Mutations in an antibody Fv modelled against 4a-hydroxytetrahydrobiopterin dehydratase

The target is 4a-hydroxytetrahydrobiopterin dehydratase from Chromatiaceae, possibly a single domain of it. Its site spans a helical face, strand residues and adjoining loops, offering aromatic, aliphatic and basic side chains along with exposed backbone.

Target sequence: MERKLVFADYELLREFLQRAGDLSEETGIYPNLSFGRTYVNLTLFADEQSGELTAESERFALRIDNLVEPPEEPMP

Starting Fv: VH: QVQLVQSGAEVKKPGSSVKVSCKASGGSLSLDEHILSWVRQAPGQGLEWMGGIEPDLGITNYAQKFQGRVTITADESTSTAYMELSSLRSEDTAVYYCARMSFSDENPVWGQGTTVTVSS VL: DIQMTQSPSSVSTSVGDRVTITCRASQDINGDLAWYQQKPGKAPKLLIYDASKLASGVPSRFSGSGSGTDFTLTISTLQPEDFATYYCQQAFLSTFTFGGGTKVDIK

The predicted pose of the binder on its target:
Amino acid sequence: MERKLVFADYELLREFLQRAGDLSEETGIYPNLSFGRTYVNLTLFADEQSGELTAESERFALRIDNLVEPPEEPMP
Amino acid sequence: QVQLVQSGAEVKKPGSSVKVSCKASGGSLSLDEHILSWVRQAPGQGLEWMGGIEPDLGITNYAQKFQGRVTITADESTSTAYMELSSLRSEDTAVYYCARMSFSDENPVWGQGTTVTVSS
Amino acid sequence: DIQMTQSPSSVSTSVGDRVTITCRASQDINGDLAWYQQKPGKAPKLLIYDASKLASGVPSRFSGSGSGTDFTLTISTLQPEDFATYYCQQAFLSTFTFGGGTKVDIK
Repeated sequence: MERKLVFADYELLREFLQRAGDLSEETGIYPNLSFGRTYVNLTLFADEQSGELTAESERFALRIDNLVEPPEEPMP
Repeated sequence: QVQLVQSGAEVKKPGSSVKVSCKASGGSLSLDEHILSWVRQAPGQGLEWMGGIEPDLGITNYAQKFQGRVTITADESTSTAYMELSSLRSEDTAVYYCARMSFSDENPVWGQGTTVTVSS
Repeated sequence: DIQMTQSPSSVSTSVGDRVTITCRASQDINGDLAWYQQKPGKAPKLLIYDASKLASGVPSRFSGSGSGTDFTLTISTLQPEDFATYYCQQAFLSTFTFGGGTKVDIK
């Protein structure tokens, strides 16, 4: 499962990477991250025995989505 | 001013594993916007990026070719990174470099290289 | 992974010649390209970063150009110490892919 995430600048991307790292340490789920200055590609691998993502990995992906600023939320 | 010092040459048999260390001396293993990378070069061949780690965040990334065979770790307390390559084949005979690389910084730092020879 | 296609694979040339090496990326990498020089038995040495910026201490006879997918390294007047192998590297993504290399040999 892949997530493609785009950020306005590297400072925001770095902040996301830090929060994602904290989440990994909390949950024990460690995605593969390929990133540049404003782009992150996050990959979660399926469980080798079942061939599907674990429930824990699926919850991790949802929590990652919540770390990204909602696209249509009004700004103050 | 940082130097990356790698462990010594190794001779390995096919099917075994090798673990190469890379120690930062005179500075930190990490630096802002830098990835501690592993790059190999087979005899007479080009440079091949294998993977890397952001040591502060613990974030790893691997080249697709090496996914599942390579493991990169870092120990900030000893300022040392490690690369372990499993299921060795003769094609894995190469010089293995660690390098601290950046997206736009003019100051990458390369280790001296570690020769790994895989032979029967 | 981003593929980097470098050409030529080798060139035989003489001191004083102009040498041009090209590199093509499989996707747009903006200007996030580096050029390295490597001599036998040595770690690579950075020459150019951000496609066109000279690294500290690199002679001005080296220049880089290009953006998007097509990039060029030029050595305006080849010196004896420039006989080496040259690699491009994308620095757009953290997977830091290298080109196949160009060996510059004496004719």

The structures and outcomes described here are all predictions, with no experimental affinity data behind them. Binder residues are marked HC (heavy chain) or LC (light chain), and unmarked residues belong to the target. Numbering is sequential along each chain and follows no antibody scheme.

The starting Fv is the first template, meaning the best design so far, on which each trial is built. It surrounds target Phe35 with HC Ile35, HC Phe103, LC Leu93 and LC Ser94, while HC Glu33 and HC Glu54 form salt bridges with Arg37 and Arg14, respectively.

Trial 1 puts threonine in place of HC Asp32, serine in place of HC Glu33 and proline in place of LC Leu93. Should these be adopted, the target is predicted to be held more weakly. No reliable pose emerges, so the loss of the acid that paired with Arg37 is only a possible cause.

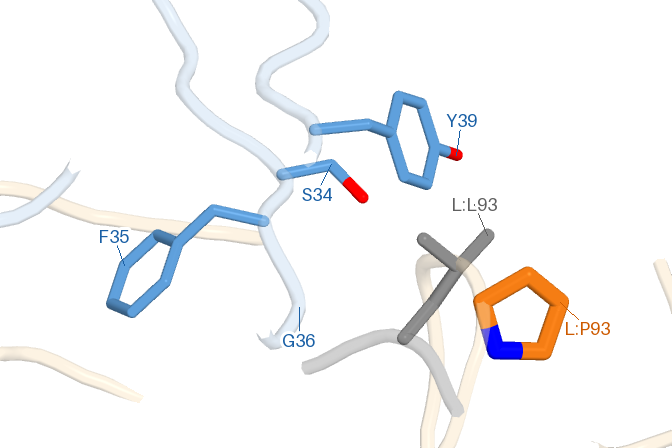
Proline (orange) in place of LC Leu93 (gray), with target Ser34, Phe35, Gly36 and Tyr39 in blue. The close-ups each come from a single predicted structure, whose polar contacts are dashed; the text counts only contacts that most of the models share.

In trial 2, isoleucine in place of LC Ser94 is predicted to be neutral for binding. The hydroxyl's hydrogen bond to the Phe35 backbone disappears, but the main-chain hydrogen bond and packing with that residue survive. The template is unchanged.

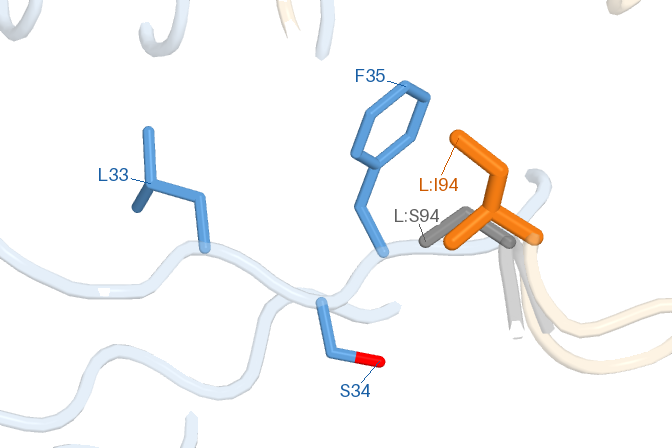
Isoleucine in place of LC Ser94, with target Leu33, Ser34 and Phe35.

In trial 3, it would seem that asparagine in place of HC Leu57 leaves predicted affinity about where it was. Leucine lies against Arg14, Leu17 and Gln18, whereas asparagine only grazes the latter two. A new salt bridge from HC Asp32 to Arg14 may compensate. The mutation is not kept.

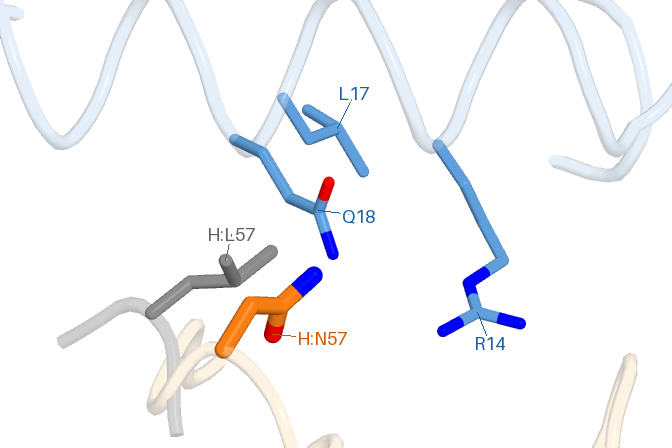
Asparagine in place of HC Leu57, with target Arg14, Leu17 and Gln18.

Should isoleucine in place of HC Thr60 be adopted, as in trial 4, the target is expected to be held more tightly. Threonine only brushes Asn32 and Leu33, and isoleucine only Asn32, so the contacts do not explain the gain. This design becomes the template.

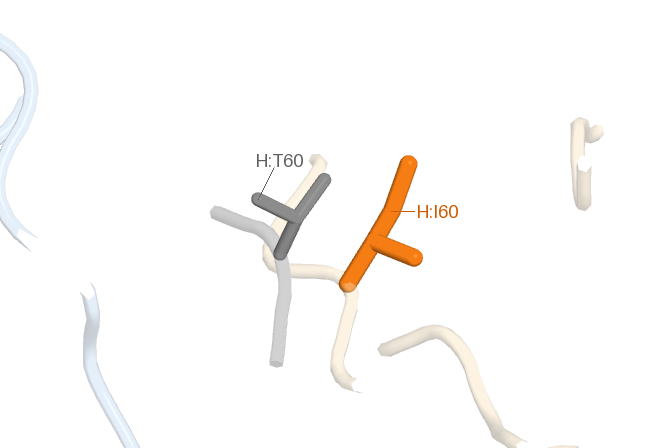
Isoleucine in place of HC Thr60, with no target residue near enough to draw.

Trial 5 combines leucine in place of HC Ile59, glycine in place of HC Ser104 and lysine in place of LC Leu93, a set predicted to be detrimental. HC position 59 loses its packing on Leu33, and glycine lacks the hydroxyl that bonded to Arg37. Lysine trades leucine's broad packing for a backbone hydrogen bond to Tyr39. No single mutation can be blamed, and all are dropped.

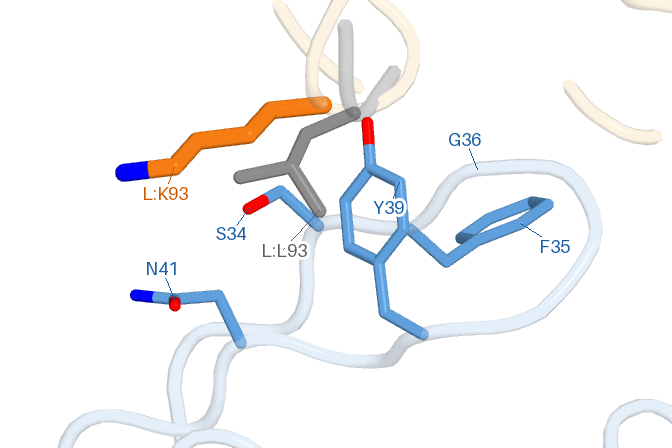
Lysine in place of LC Leu93, with target Ser34, Phe35, Tyr39 and Asn41.

In trial 6, aspartate in place of LC Leu93 appears to leave computed affinity higher. Leucine rests against Ser34, Phe35, Tyr39 and Asn41; aspartate keeps the Tyr39 contact and adds a hydrogen bond to it. HC Ile60 also gains a main-chain hydrogen bond with Leu33, although HC Asn61 loses its bond there. A carboxylate is a good partner for a tyrosine hydroxyl, which may outweigh the lost packing. The template takes up this mutation.

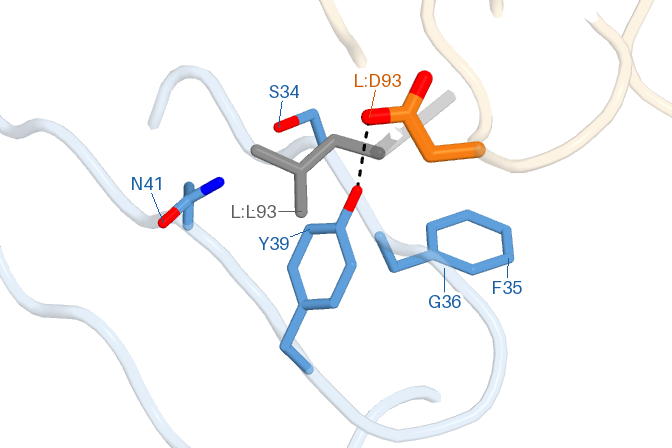
Aspartate in place of LC Leu93, with target Ser34, Phe35, Tyr39 and Asn41.

Trial 7 puts glutamate in place of LC Asp32, valine in place of LC Asp93 and threonine in place of LC Ser94. With these, the modelled hold on the target is weaker. Glutamate preserves the salt bridge to Arg37 and threonine the bonds to Phe35, but valine cannot hydrogen-bond to Tyr39. Heavy-chain bonds to Asn32 and Leu33 also vanish, so several losses may contribute. The template stands.

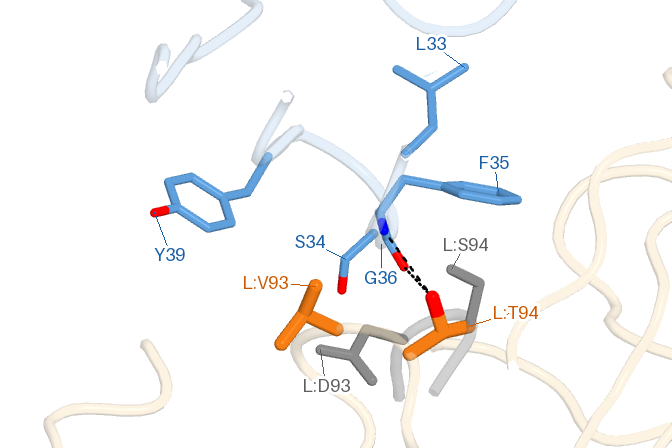
Valine in place of LC Asp93 and threonine in place of LC Ser94, with target Ser34, Phe35 and Tyr39.

Applied in trial 8, proline in place of HC Asp32 is predicted to be neutral. Neither residue makes a lasting contact with the target in this comparison, and the aspartate stays.

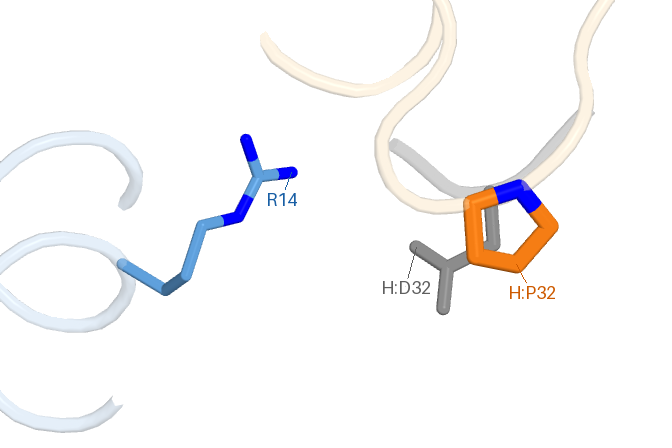
Proline in place of HC Asp32, with target Arg14.

In trial 9, it would seem that tyrosine in place of HC Ser104 leaves predicted affinity far lower. Serine scarcely reaches Arg37, while tyrosine packs against it, but neighbouring HC Phe103 loses contact with Tyr10. The bulky ring may unseat its neighbour, and it is not retained.

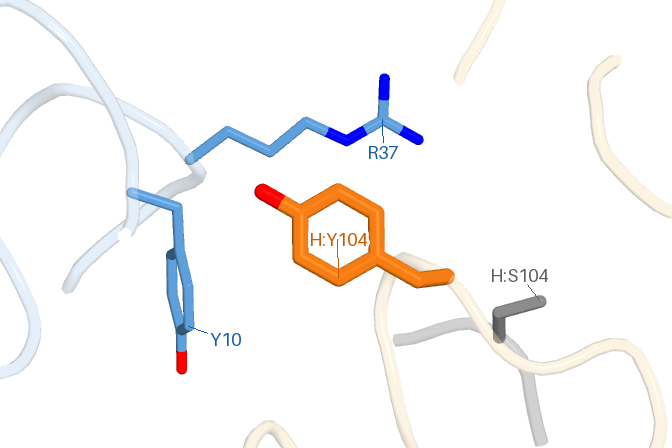
Tyrosine in place of HC Ser104, with target Tyr10 and Arg37.

Trial 10 puts glutamate in place of LC Asn30, threonine in place of LC Ser94 and aspartate in place of LC Thr95. Should these be adopted, the target is predicted to be held more tightly. Aspartate turns a marginal contact with Ser34 into a hydrogen bond, threonine reproduces serine's contacts with Phe35, and LC position 30 has no steady partner before or after. The new bond is a plausible cause, but it is not tested alone. All three mutations enter the template.

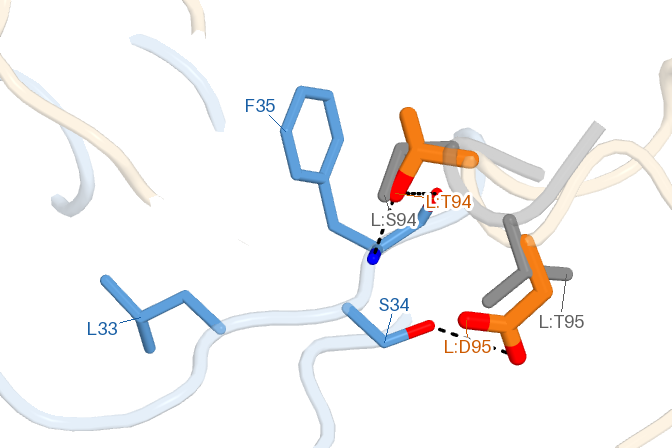
Threonine in place of LC Ser94 and aspartate in place of LC Thr95, with target Leu33, Ser34 and Phe35.

In trial 11, alanine in place of HC Phe103 is predicted to be highly detrimental. The ring lies against Tyr10, Phe35, Gly36 and Arg37, and a methyl group holds none of these contacts, presumably leaving the space unfilled. Phenylalanine stays.

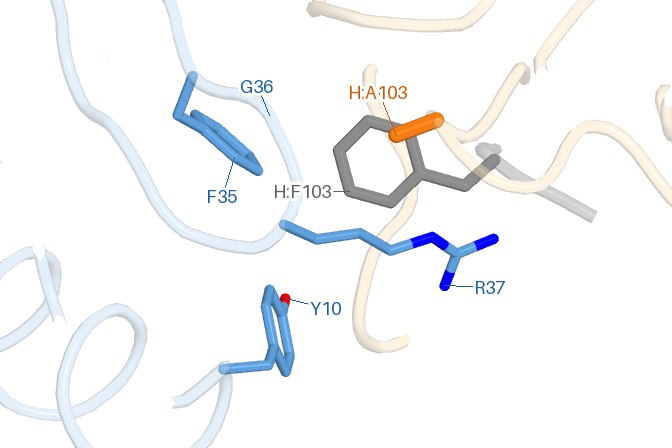
Alanine in place of HC Phe103, with target Tyr10, Phe35, Gly36 and Arg37.

Trial 12 combines asparagine in place of HC Gly58, arginine in place of HC Asn61 and glycine in place of LC Asp95, which appear to leave computed affinity much lower. Arginine still touches Ser34 but gives up the Asn32 hydrogen bond and Leu33 packing, while glycine forfeits the bond to Ser34. HC position 58 loses only a faint contact with Tyr30. The lost hydrogen bonds probably contribute, and the set is discarded.

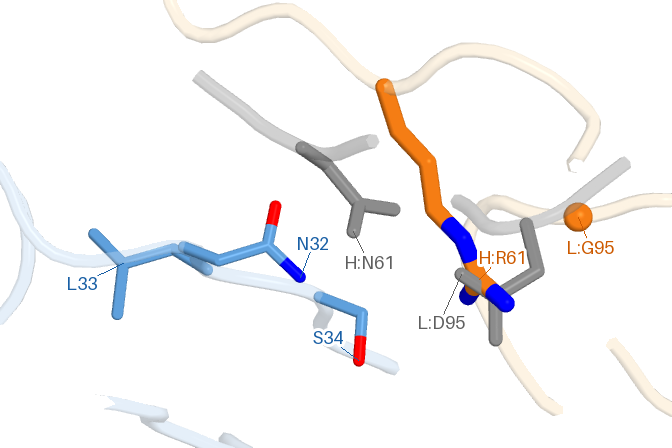
Arginine in place of HC Asn61 and glycine in place of LC Asp95, with target Asn32, Leu33 and Ser34.

Should leucine return in place of LC Asp93, as in trial 13, the target is expected to be held more weakly. Packing on Phe35 replaces the hydrogen bond and packing with Tyr39, supporting the inference that a partner for Tyr39 is worth more here than hydrophobic bulk. Aspartate remains.

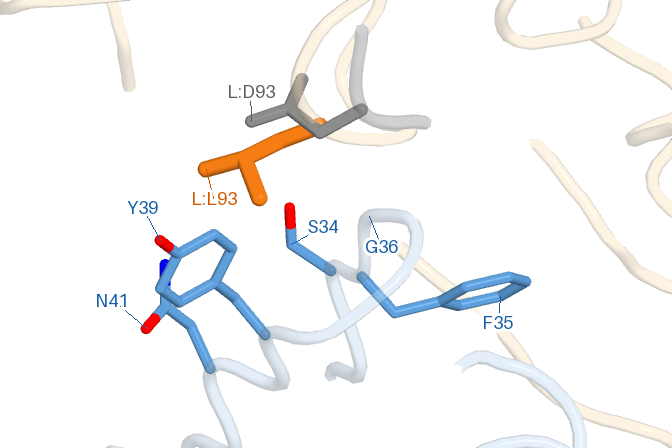
Leucine in place of LC Asp93, with target Ser34, Phe35, Tyr39 and Asn41.

Trial 14 puts leucine in place of HC Phe103, tyrosine in place of LC Phe92 and isoleucine in place of LC Asp95. Together they are predicted to be very harmful to binding. Leucine keeps the contacts from Phe35 to Arg37 but misses Tyr10, and isoleucine touches Ser34 without a hydrogen bond. Heavy-chain bonds to Asn32 and Leu33 are also lost. New bonds from the LC Tyr92 backbone to Tyr39, and from HC Asp32 to Tyr10 and Arg14, apparently cannot compensate. The template is unchanged.

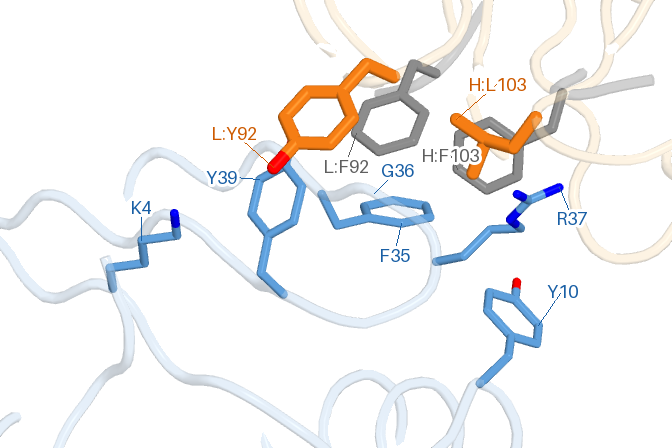
Leucine in place of HC Phe103 and tyrosine in place of LC Phe92, with target Tyr10, Phe35, Arg37 and Tyr39.

In trial 15, it would seem that asparagine in place of LC Thr94 leaves modelled affinity far lower. Asparagine retains the bonds and packing with Phe35 and adds contacts with Leu33 and Ser34, while HC Glu33 slips off Arg14. These changes do not readily explain so large a drop. Threonine is kept.

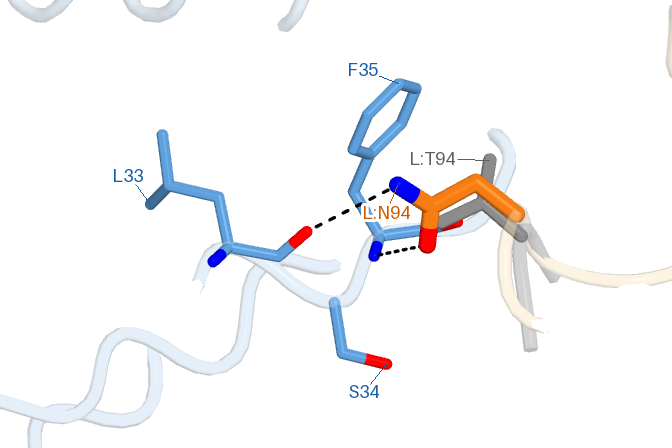
Asparagine in place of LC Thr94, with target Leu33, Ser34 and Phe35.

Should proline in place of HC Phe103 be adopted, as in trial 16, the target is predicted to be held much more weakly. The ring's packing dwindles to a glancing contact with Phe35, and HC Glu54 loses its salt bridge with Arg14. Proline, like alanine, is probably too small for this space, and it is not adopted.

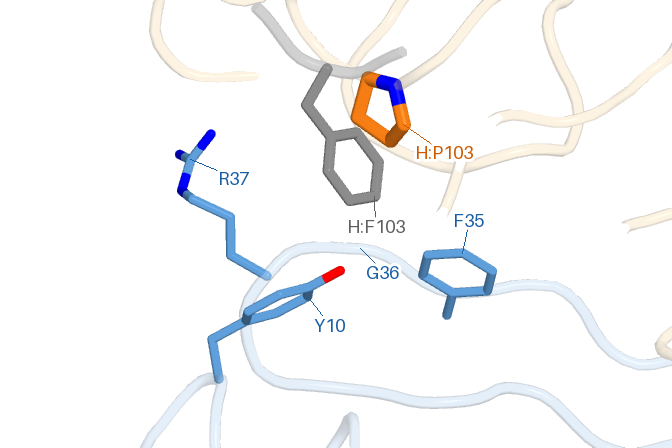
Proline in place of HC Phe103, with target Tyr10, Phe35, Gly36 and Arg37.

The best design is that of trial 10, carrying HC Ile60, LC Glu30, LC Asp93, LC Thr94 and LC Asp95. It is predicted to bind far better than the starting Fv, and its interface is modelled with confidence.

Final Fv: VH: QVQLVQSGAEVKKPGSSVKVSCKASGGSLSLDEHILSWVRQAPGQGLEWMGGIEPDLGIINYAQKFQGRVTITADESTSTAYMELSSLRSEDTAVYYCARMSFSDENPVWGQGTTVTVSS VL: DIQMTQSPSSVSTSVGDRVTITCRASQDIEGDLAWYQQKPGKAPKLLIYDASKLASGVPSRFSGSGSGTDFTLTISTLQPEDFATYYCQQAFDTDFTFGGGTKVDIK

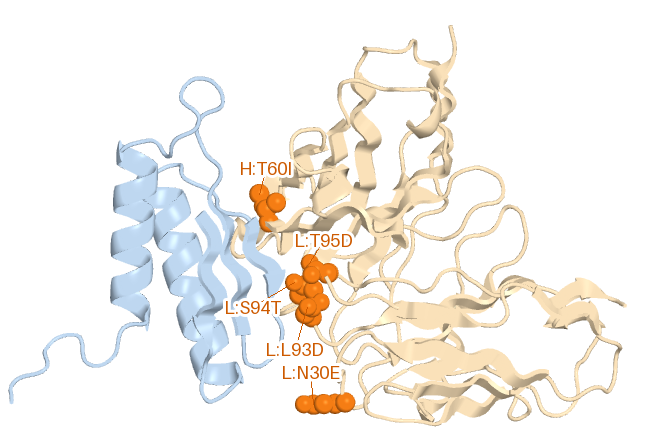
The whole final complex, with the target pale blue, the binder pale orange and side chains that differ from the start as orange spheres.

For this target, the predictions favor a large aromatic side chain at HC position 103, spanning Tyr10 and Phe35 to Arg37, with a small serine beside it at HC position 104. They also favor hydrogen bonds along the target's strand: HC Asn61 to Asn32, the HC Ile60 backbone to Leu33, LC Asp95 to Ser34 and LC Thr94 to Phe35. Single mutations support isoleucine at HC position 60 and aspartate facing Tyr39 at LC position 93, whereas the evidence for HC Asn61 and LC Asp95 comes only from combined changes. The acids HC Glu54 and LC Asp32 complete the interface by pairing with Arg14 and Arg37.

The predictions disfavor shrinking HC Phe103, as well as tyrosine at HC position 104, leucine at LC position 93 and asparagine at LC position 94, where serine, threonine and isoleucine appear tolerated. Extra contacts alone do not ensure tighter predicted binding.